The binder covers a mostly helical face of the carrier domain of easA, a nonribosomal peptide synthetase from Emericella nidulans. A methionine lies at the centre of this surface, surrounded by valines, an alanine and a phenylalanine, with serines and arginines around the rim.

Target sequence: ALSTETERRLARVWVAALNTSKEFGANAHFFRVGGDSVTAMRLVALARTAQPPILLSVSDVFKHPVLSDMANTIANSE

Starting design, a 78-residue minibinder: NERVVLSREERERFLEDLRREARRRLKERKGLSDERIDRILDRVRRIVRTNFELGFDGDELKEAFLAIVDHFVAIERQ

Co-folded model of the target and the binder:
Amino acid sequence: ALSTETERRLARVWVAALNTSKEFGANAHFFRVGGDSVTAMRLVALARTAQPPILLSVSDVFKHPVLSDMANTIANSE
Amino acid sequence: NERVVLSREERERFLEDLRREARRRLKERKGLSDERIDRILDRVRRIVRTNFELGFDGDELKEAFLAIVDHFVAIERQ
């Protein structure tokens, strides 16, 4: 289950980047749920359009592909 | 000017420069054949080209290119 607002916001960006109707829990792994290098770039671009912006690099996505871990790399946003 | 959108020709030239620099760096490392290096770099160029319209600036494109190269190099070692 998603426990932080950052995780909930990130999950919505994942849905948009992957163009899917899936719901993602905290342990979801971006590349196991259908992500690839193309959608990783898309995720980074879409995250910037969030309000407030979610600032990720493509490297962050590869280093921290699990949703909760990825959310933790995003600064202390609430 | 970070607001200037690169023309199609400028983007391809930029990608070729990145490919050349990345190729030079990878050839200095042991364990990768020239054929494998070129295959990885061609694939990464296609991935980044697919995402040109996402609004990345030049520094962001460079970051994405190199991050995806590192990802594919790591996969090759498995």

All structures and outcomes described here are computed predictions, untested by experiment.

At the start, the binder's I47 and V48 in helix 2, with N51, L54 and F56 in the following loop, cover the target helix from S37 to A45. In binder helix 3, E60 forms a salt bridge with target R48, and E63 hydrogen-bonds to the target backbone at V58 and S59. The binder's A64, A67, I68 and H71 together meet target S37, M41, V58, S59 and F62. Every edit is to the binder, and each variant is built on and compared with the best design so far.

E9R + I47E + E63D is predicted to destabilize the complex. Binder E47 gains a hydrogen bond to target S37 but puts a charge beside the nonpolar V38, a possible cost. Binder D63 keeps the backbone hydrogen bonds while its packing shifts from target S57 and V58 to S59. Position 9 has no steady target contact. The effects cannot be separated, and the starting design stays.

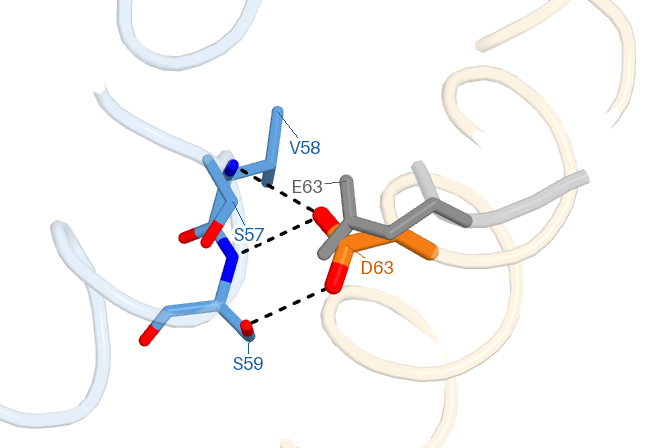
E63D beside target S57, V58 and S59, with the old side chain gray, the new one orange and target residues blue. Throughout, dashed lines are the polar contacts of just the one model drawn; only those that persist from model to model count as bonds in the text.

D17E + V48M + F72H is predicted to stabilize the complex. Binder M48 lies against target M41, as valine does, and its longer, flexible chain may fit more closely. Where binder F72 only grazes target S37, histidine makes a hydrogen bond, and binder A67 also reaches target F62. Position 17 in helix 1 stays off the interface. No single edit can take the credit, and all three are carried forward.

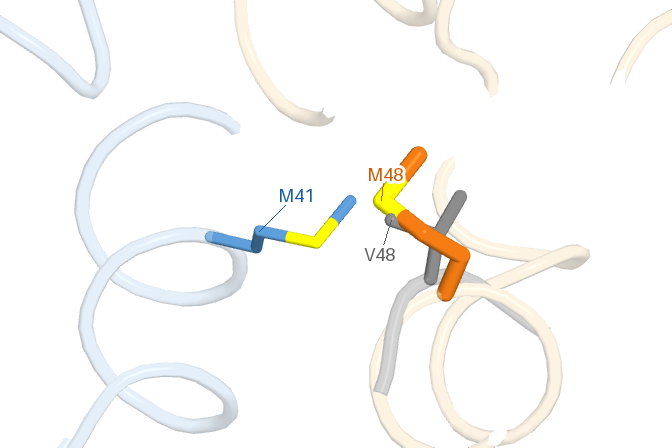
V48M next to target M41.

With I47K + N51E + L54Y, the prediction is strong destabilization. In the best design so far, binder N51 hydrogen-bonds to the backbone of target V38; glutamate, which lacks the amide donor, loses that bond. Binder K47 gives up target S37, and binder Y54 gains a hydrogen bond to target R42 but leaves M41. The new bond at the rim apparently cannot offset these losses.

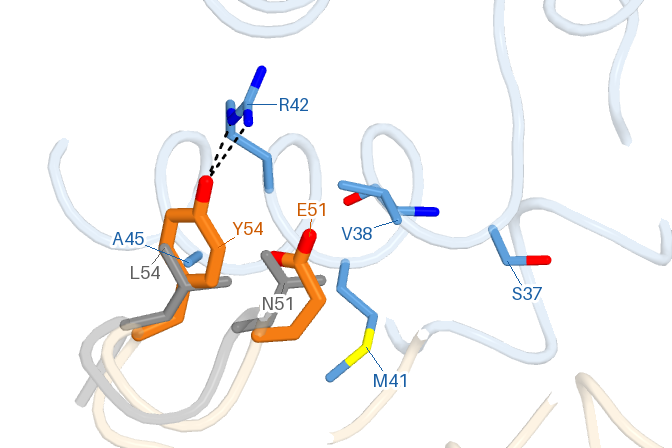
L54Y and N51E with target S37, V38, M41, R42 and A45.

M48F + N51M is predicted to destabilize the complex greatly. Both new side chains touch target M41, but binder M51 offers only nonpolar contact in place of the hydrogen bond to target V38. In helix 3, binder E63 also loses its contacts with target S57 and V58, suggesting that the added bulk shifts how the binder sits.

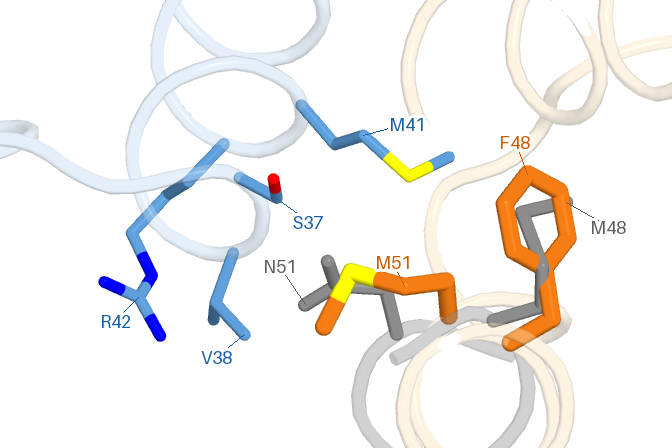
N51M and M48F near target S37, V38, M41 and R42.

For N51F + F56E + I68E, a large destabilization is predicted. The binder cannot be placed reliably, so only the old contacts offer guidance. Binder F56 covers target M41, V44 and A45, while binder I68 meets target S37, M41 and F62. Carboxylates would probably be costly to bury in these largely nonpolar sites, and phenylalanine cannot replace the N51 hydrogen bond.

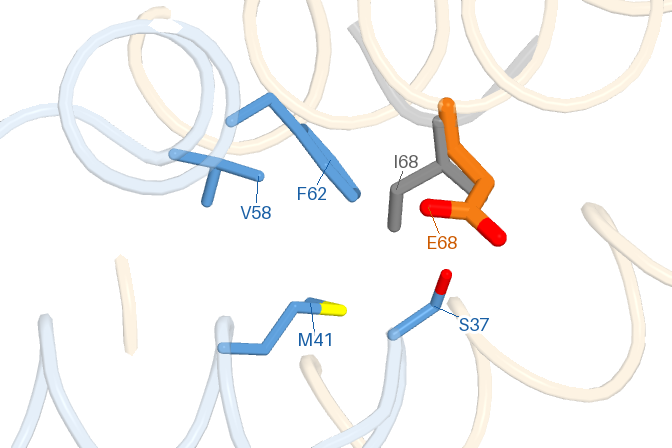
I68E laid onto the earlier design's pose, with target S37, M41, V58 and F62.

The variant F52V + L61F + E63D is predicted to stabilize the complex. The shorter binder D63 keeps the backbone hydrogen bonds to target V58 and S59 and adds one to the S59 side chain, while giving up packing against S57 and V58. Binder positions 52 and 61 have no steady target contact and may act through the fold. Binder R3 also comes against target R48, despite their like charges. E63D appears in the destabilizing first variant too, so its value may depend on the accompanying edits. All three are kept.

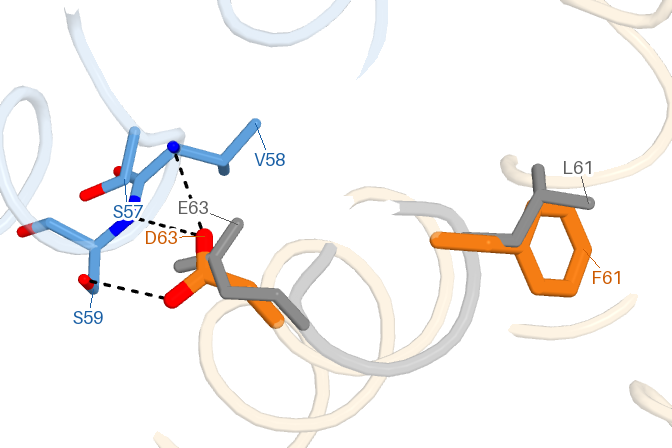
E63D and L61F, shown with target S57, V58 and S59.

L54M + A64V + I68E is predicted to destabilize the complex severely. No dependable bound arrangement emerges. Binder A64 sits against target M41 and V58, where a branched valine may not fit, and E68 again brings charge to a nonpolar site. Replacing binder L54 may also disturb its contact with target M41 and A45.

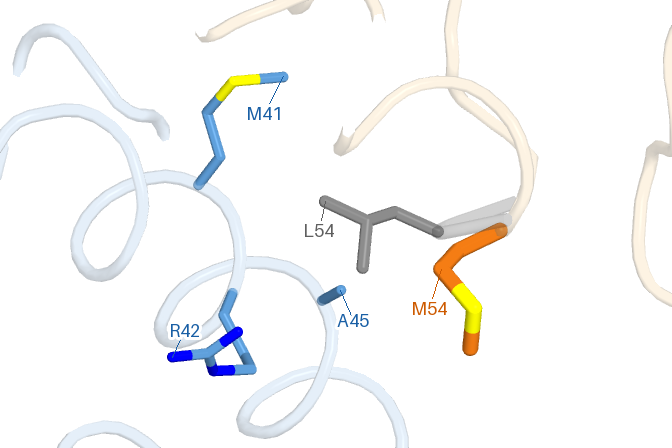
L54M overlaid on the earlier design's pose, beside target M41, R42 and A45.

For E60R + D63F, the predicted effect is strongly destabilizing. The binder's placement becomes uncertain, but both replaced acids have clear roles. Arginine at binder position 60 would face target R48 with a like charge instead of forming a salt bridge. A phenylalanine side chain at 63 cannot accept hydrogen bonds from target V58 and S59.

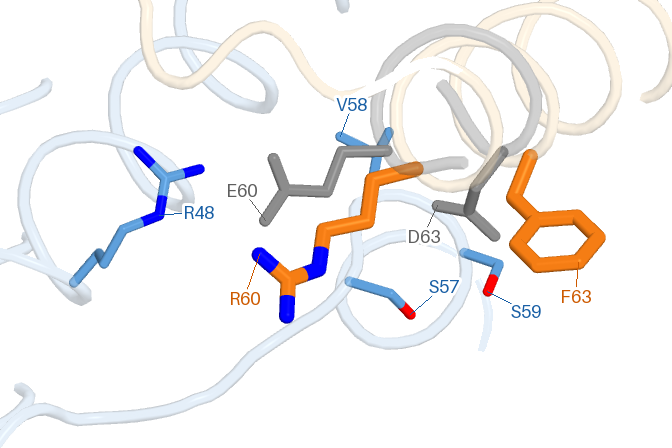
E60R and D63F laid onto the earlier design's pose, with target R48, S57, V58 and S59.

I47E + D70F + I75L is predicted to destabilize the complex substantially. Binder E47 still touches target V38 but loses S37. The contact of binder T50 with V38 and the hydrogen bond from binder H72 to S37 also disappear. Positions 70 and 75 make no steady target contact, so the charge at 47 is a plausible cause, as in the first variant, though effects on helix 3 remain possible.

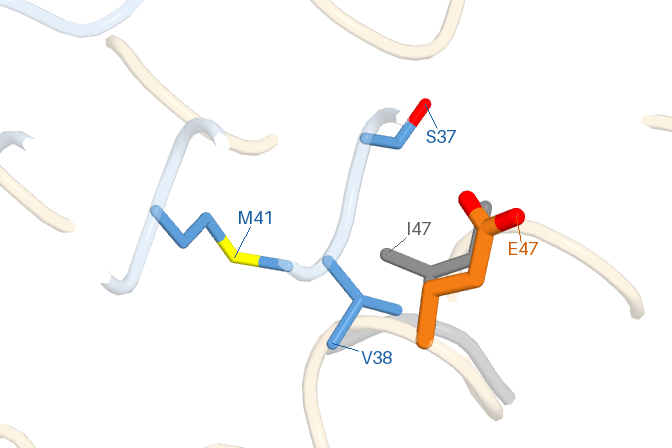
I47E beside target S37, V38 and M41.

F14L + R77Q is predicted to stabilize the complex. Neither binder position 14 in helix 1 nor position 77 near the end of helix 3 has a steady target contact before or after, so the contacts do not explain the gain. A change in the binder's own packing or charge is possible. Both edits join the best design so far.

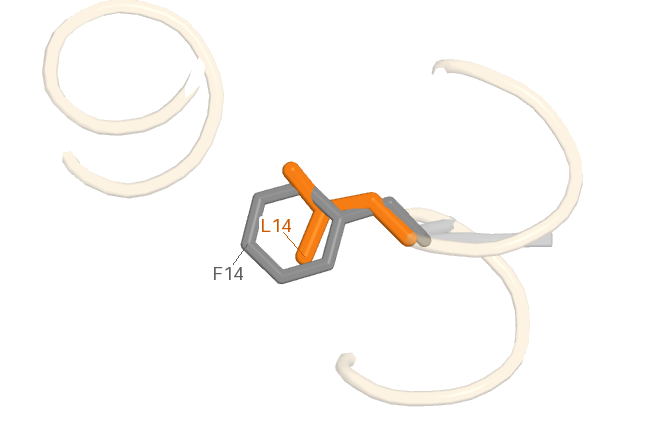
F14L, with no target residue close enough to be drawn.

With L54F + I68Y + H71Q, the complex is predicted to be greatly destabilized. Locally, contacts increase: binder F54 adds target R42, binder Y68 adds target V58 and a backbone hydrogen bond to S37, and binder Q71 retains target F62. In helix 2, however, binder I47 and T50 lose target V38, and binder M48 loses target M41. The larger rings may gain their contacts by propping that helix away from the surface.

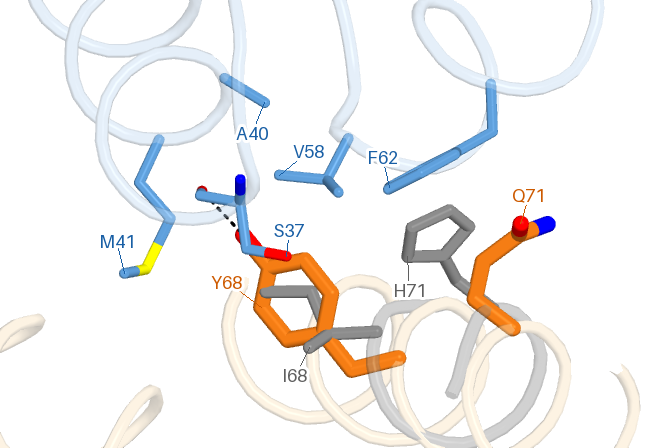
I68Y and H71Q with target S37, A40, M41, V58 and F62.

M48L + N51R + A64M is predicted to destabilize the complex strongly. Binder L48 and M64 keep the same target partners, but R51 rests against target V38 and M41 without asparagine's backbone hydrogen bond. Binder I47 loses target S37, binder T50 loses target V38, and binder D63 loses its bond to the target S59 side chain. Such scattered losses suggest crowding by the longer residues at 51 and 64.

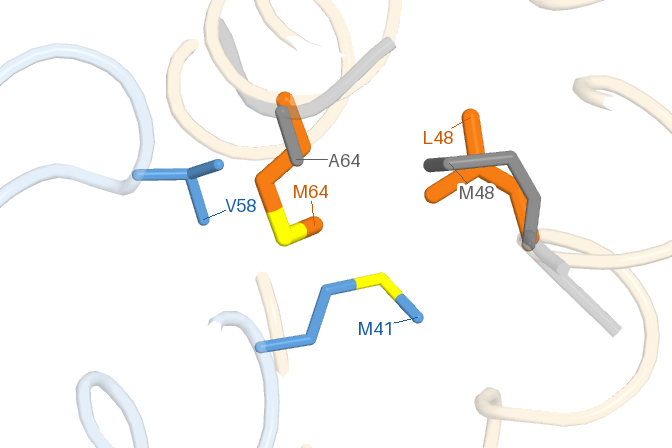
A64M and M48L near target M41 and V58.

The prediction for F56Y + D63Y + H72L is a large destabilization. There is no trustworthy bound structure to inspect. Tyrosine at binder position 63 removes the carboxylate that holds target V58 and S59, while at 56 it adds a hydroxyl near the nonpolar target M41, V44 and A45. Binder H72 only brushes target S37 in the best design so far, so its replacement may matter less.

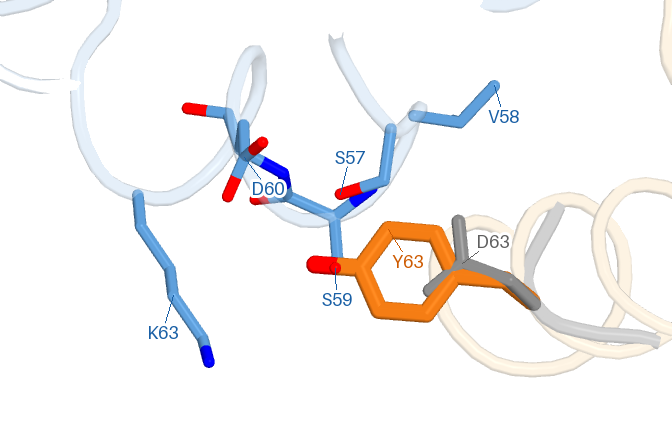
D63Y superimposed on the earlier design's pose, with target S57, V58, S59, D60 and K63.

E60Y + D63A + H71T is predicted to destabilize the complex severely. The binding geometry is unresolved. The edits remove the acid paired with target R48 and the acid bonded to target V58 and S59, and shorten the side chain facing target F62. Since alanine is small, bulk at binder position 63 cannot be the whole explanation; lost polar contacts are the likelier link to the D63F and D63Y variants.

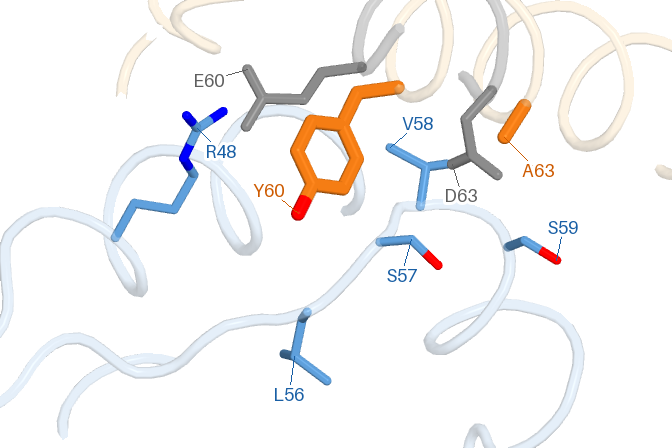
E60Y and D63A with target R48, L56, S57, V58 and S59.

For A64V + I68V, strong destabilization is predicted. Binder V68 retains target F62 but no longer reaches S37 or M41. Binder V64 keeps alanine's partners, yet the neighbouring D63 loses its backbone hydrogen bond to target V58. Binder M48 also leaves target M41 as I47 moves onto it. Even these conservative edits seem to upset the fit, perhaps by crowding one site while underfilling the other.

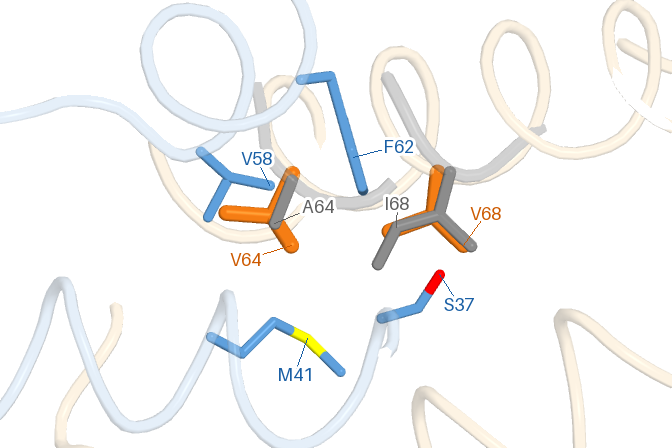
I68V and A64V beside target S37, M41, V58 and F62.

N51M + A64L is predicted to destabilize the complex greatly. The variant has no reliable placement on the target. Methionine cannot reproduce the hydrogen bond from binder N51 to target V38, and leucine probably needs more room than binder A64 has against target M41 and V58.

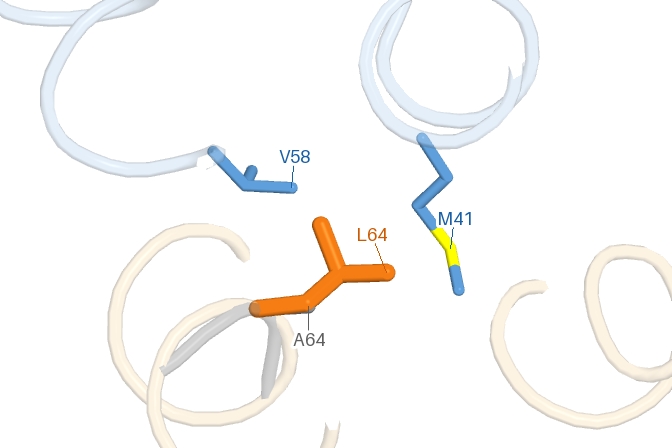
A64L laid onto the earlier design's pose, next to target M41 and V58.

With M48Q + H71L, the predicted destabilization is large. Binder Q48 makes only glancing contact with target M41, suggesting that a polar amide substitutes poorly for methionine despite its similar length. Binder L71 still meets target F62, but nearby binder A67 loses target V58. Either edit could be responsible.

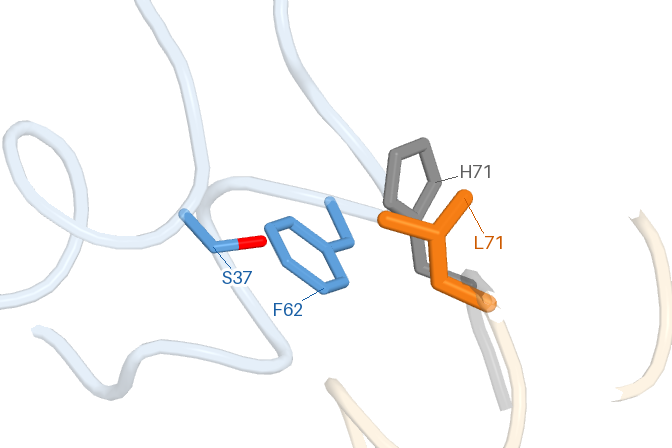
H71L with target S37 and F62.

I47W + D63L + H71F is predicted to destabilize the complex substantially. Its new contacts cannot be assigned with confidence. Leucine at binder position 63 resembles aspartate in shape but cannot make its hydrogen bonds to target V58 and S59. Tryptophan at 47 may crowd target S37 and V38, while the effect of phenylalanine at 71, opposite target F62, is unclear.

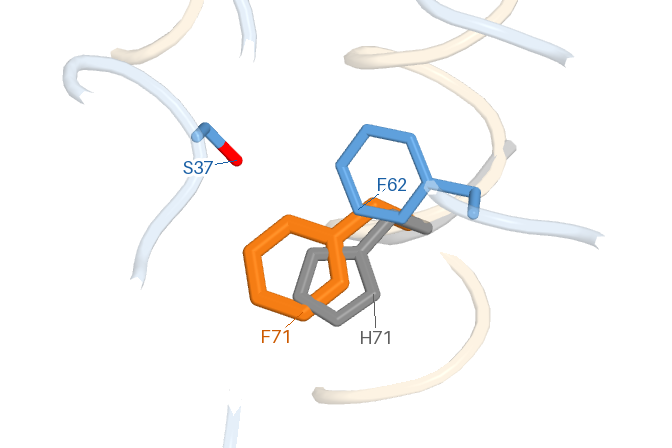
H71F overlaid on the earlier design's pose, near target S37 and F62.

The variant I47L + E60Q + I68Q is predicted to destabilize the complex strongly. Neutral binder Q60 loses the salt bridge and merely skims target V44 and R48. Binder Q68 hydrogen-bonds to target S37 but leaves M41, as does binder A64. Binder L47 moves from target S37 and V38 to M41. The added hydrogen bonds apparently do not repay the lost charge pair and altered packing.

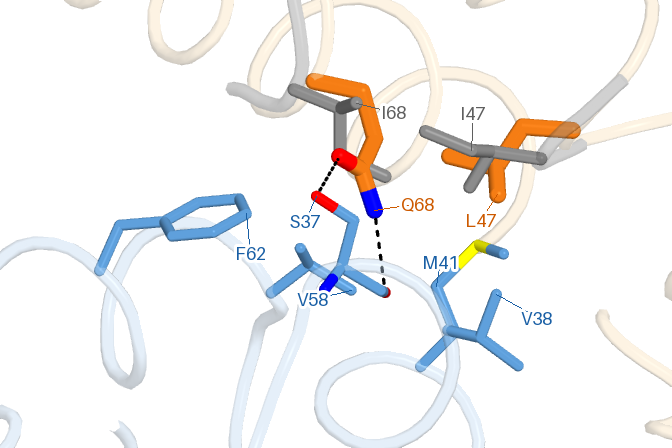
I68Q and I47L with target S37, V38, M41, V58 and F62.

The best design overall carries F14L + D17E + V48M + F52V + L61F + E63D + F72H + R77Q and is predicted to form a much more stable complex than the starting design.

Its sequence: NERVVLSREERERLLEELRREARRRLKERKGLSDERIDRILDRVRRIMRTNVELGFDGDEFKDAFLAIVDHHVAIEQQ

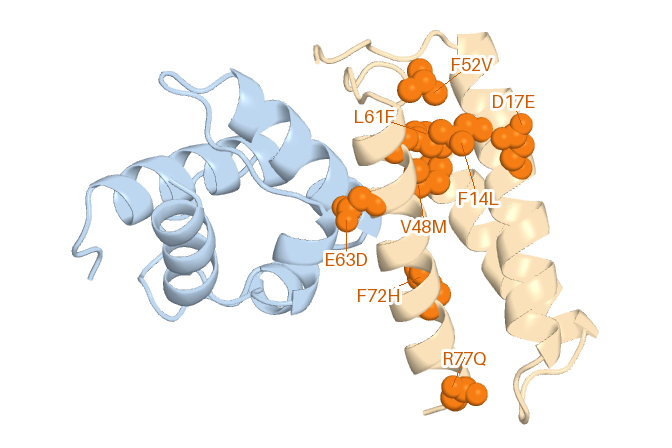
The whole final complex, with the target pale blue, the binder pale orange and side chains that differ from the start shown as orange spheres.

The predictions favor a closely fitted nonpolar cover over target M41, made by binder M48, L54, F56, A64 and I68. Methionine suits position 48, alanine keeps 64 small, and isoleucine at 68 reaches both target M41 and F62. On either side, binder I47 and T50 cover target V38, while binder A67 and H71 meet target F62. The favored polar anchors are binder N51 for the backbone of target V38, binder E60 for target R48, and an acid at 63, aspartate in the best design, for target V58 and S59.

The predictions argue against removing those anchors, placing charge at binder positions 47, 56 or 68, enlarging 64, or putting aromatic rings at 48, 54 or 68. Because every variant combines edits, these preferences are inferred from patterns and none is isolated. The variants predicted to stabilize the complex all preserve the anchors' chemistry and the nonpolar centre, and all include edits away from the interface.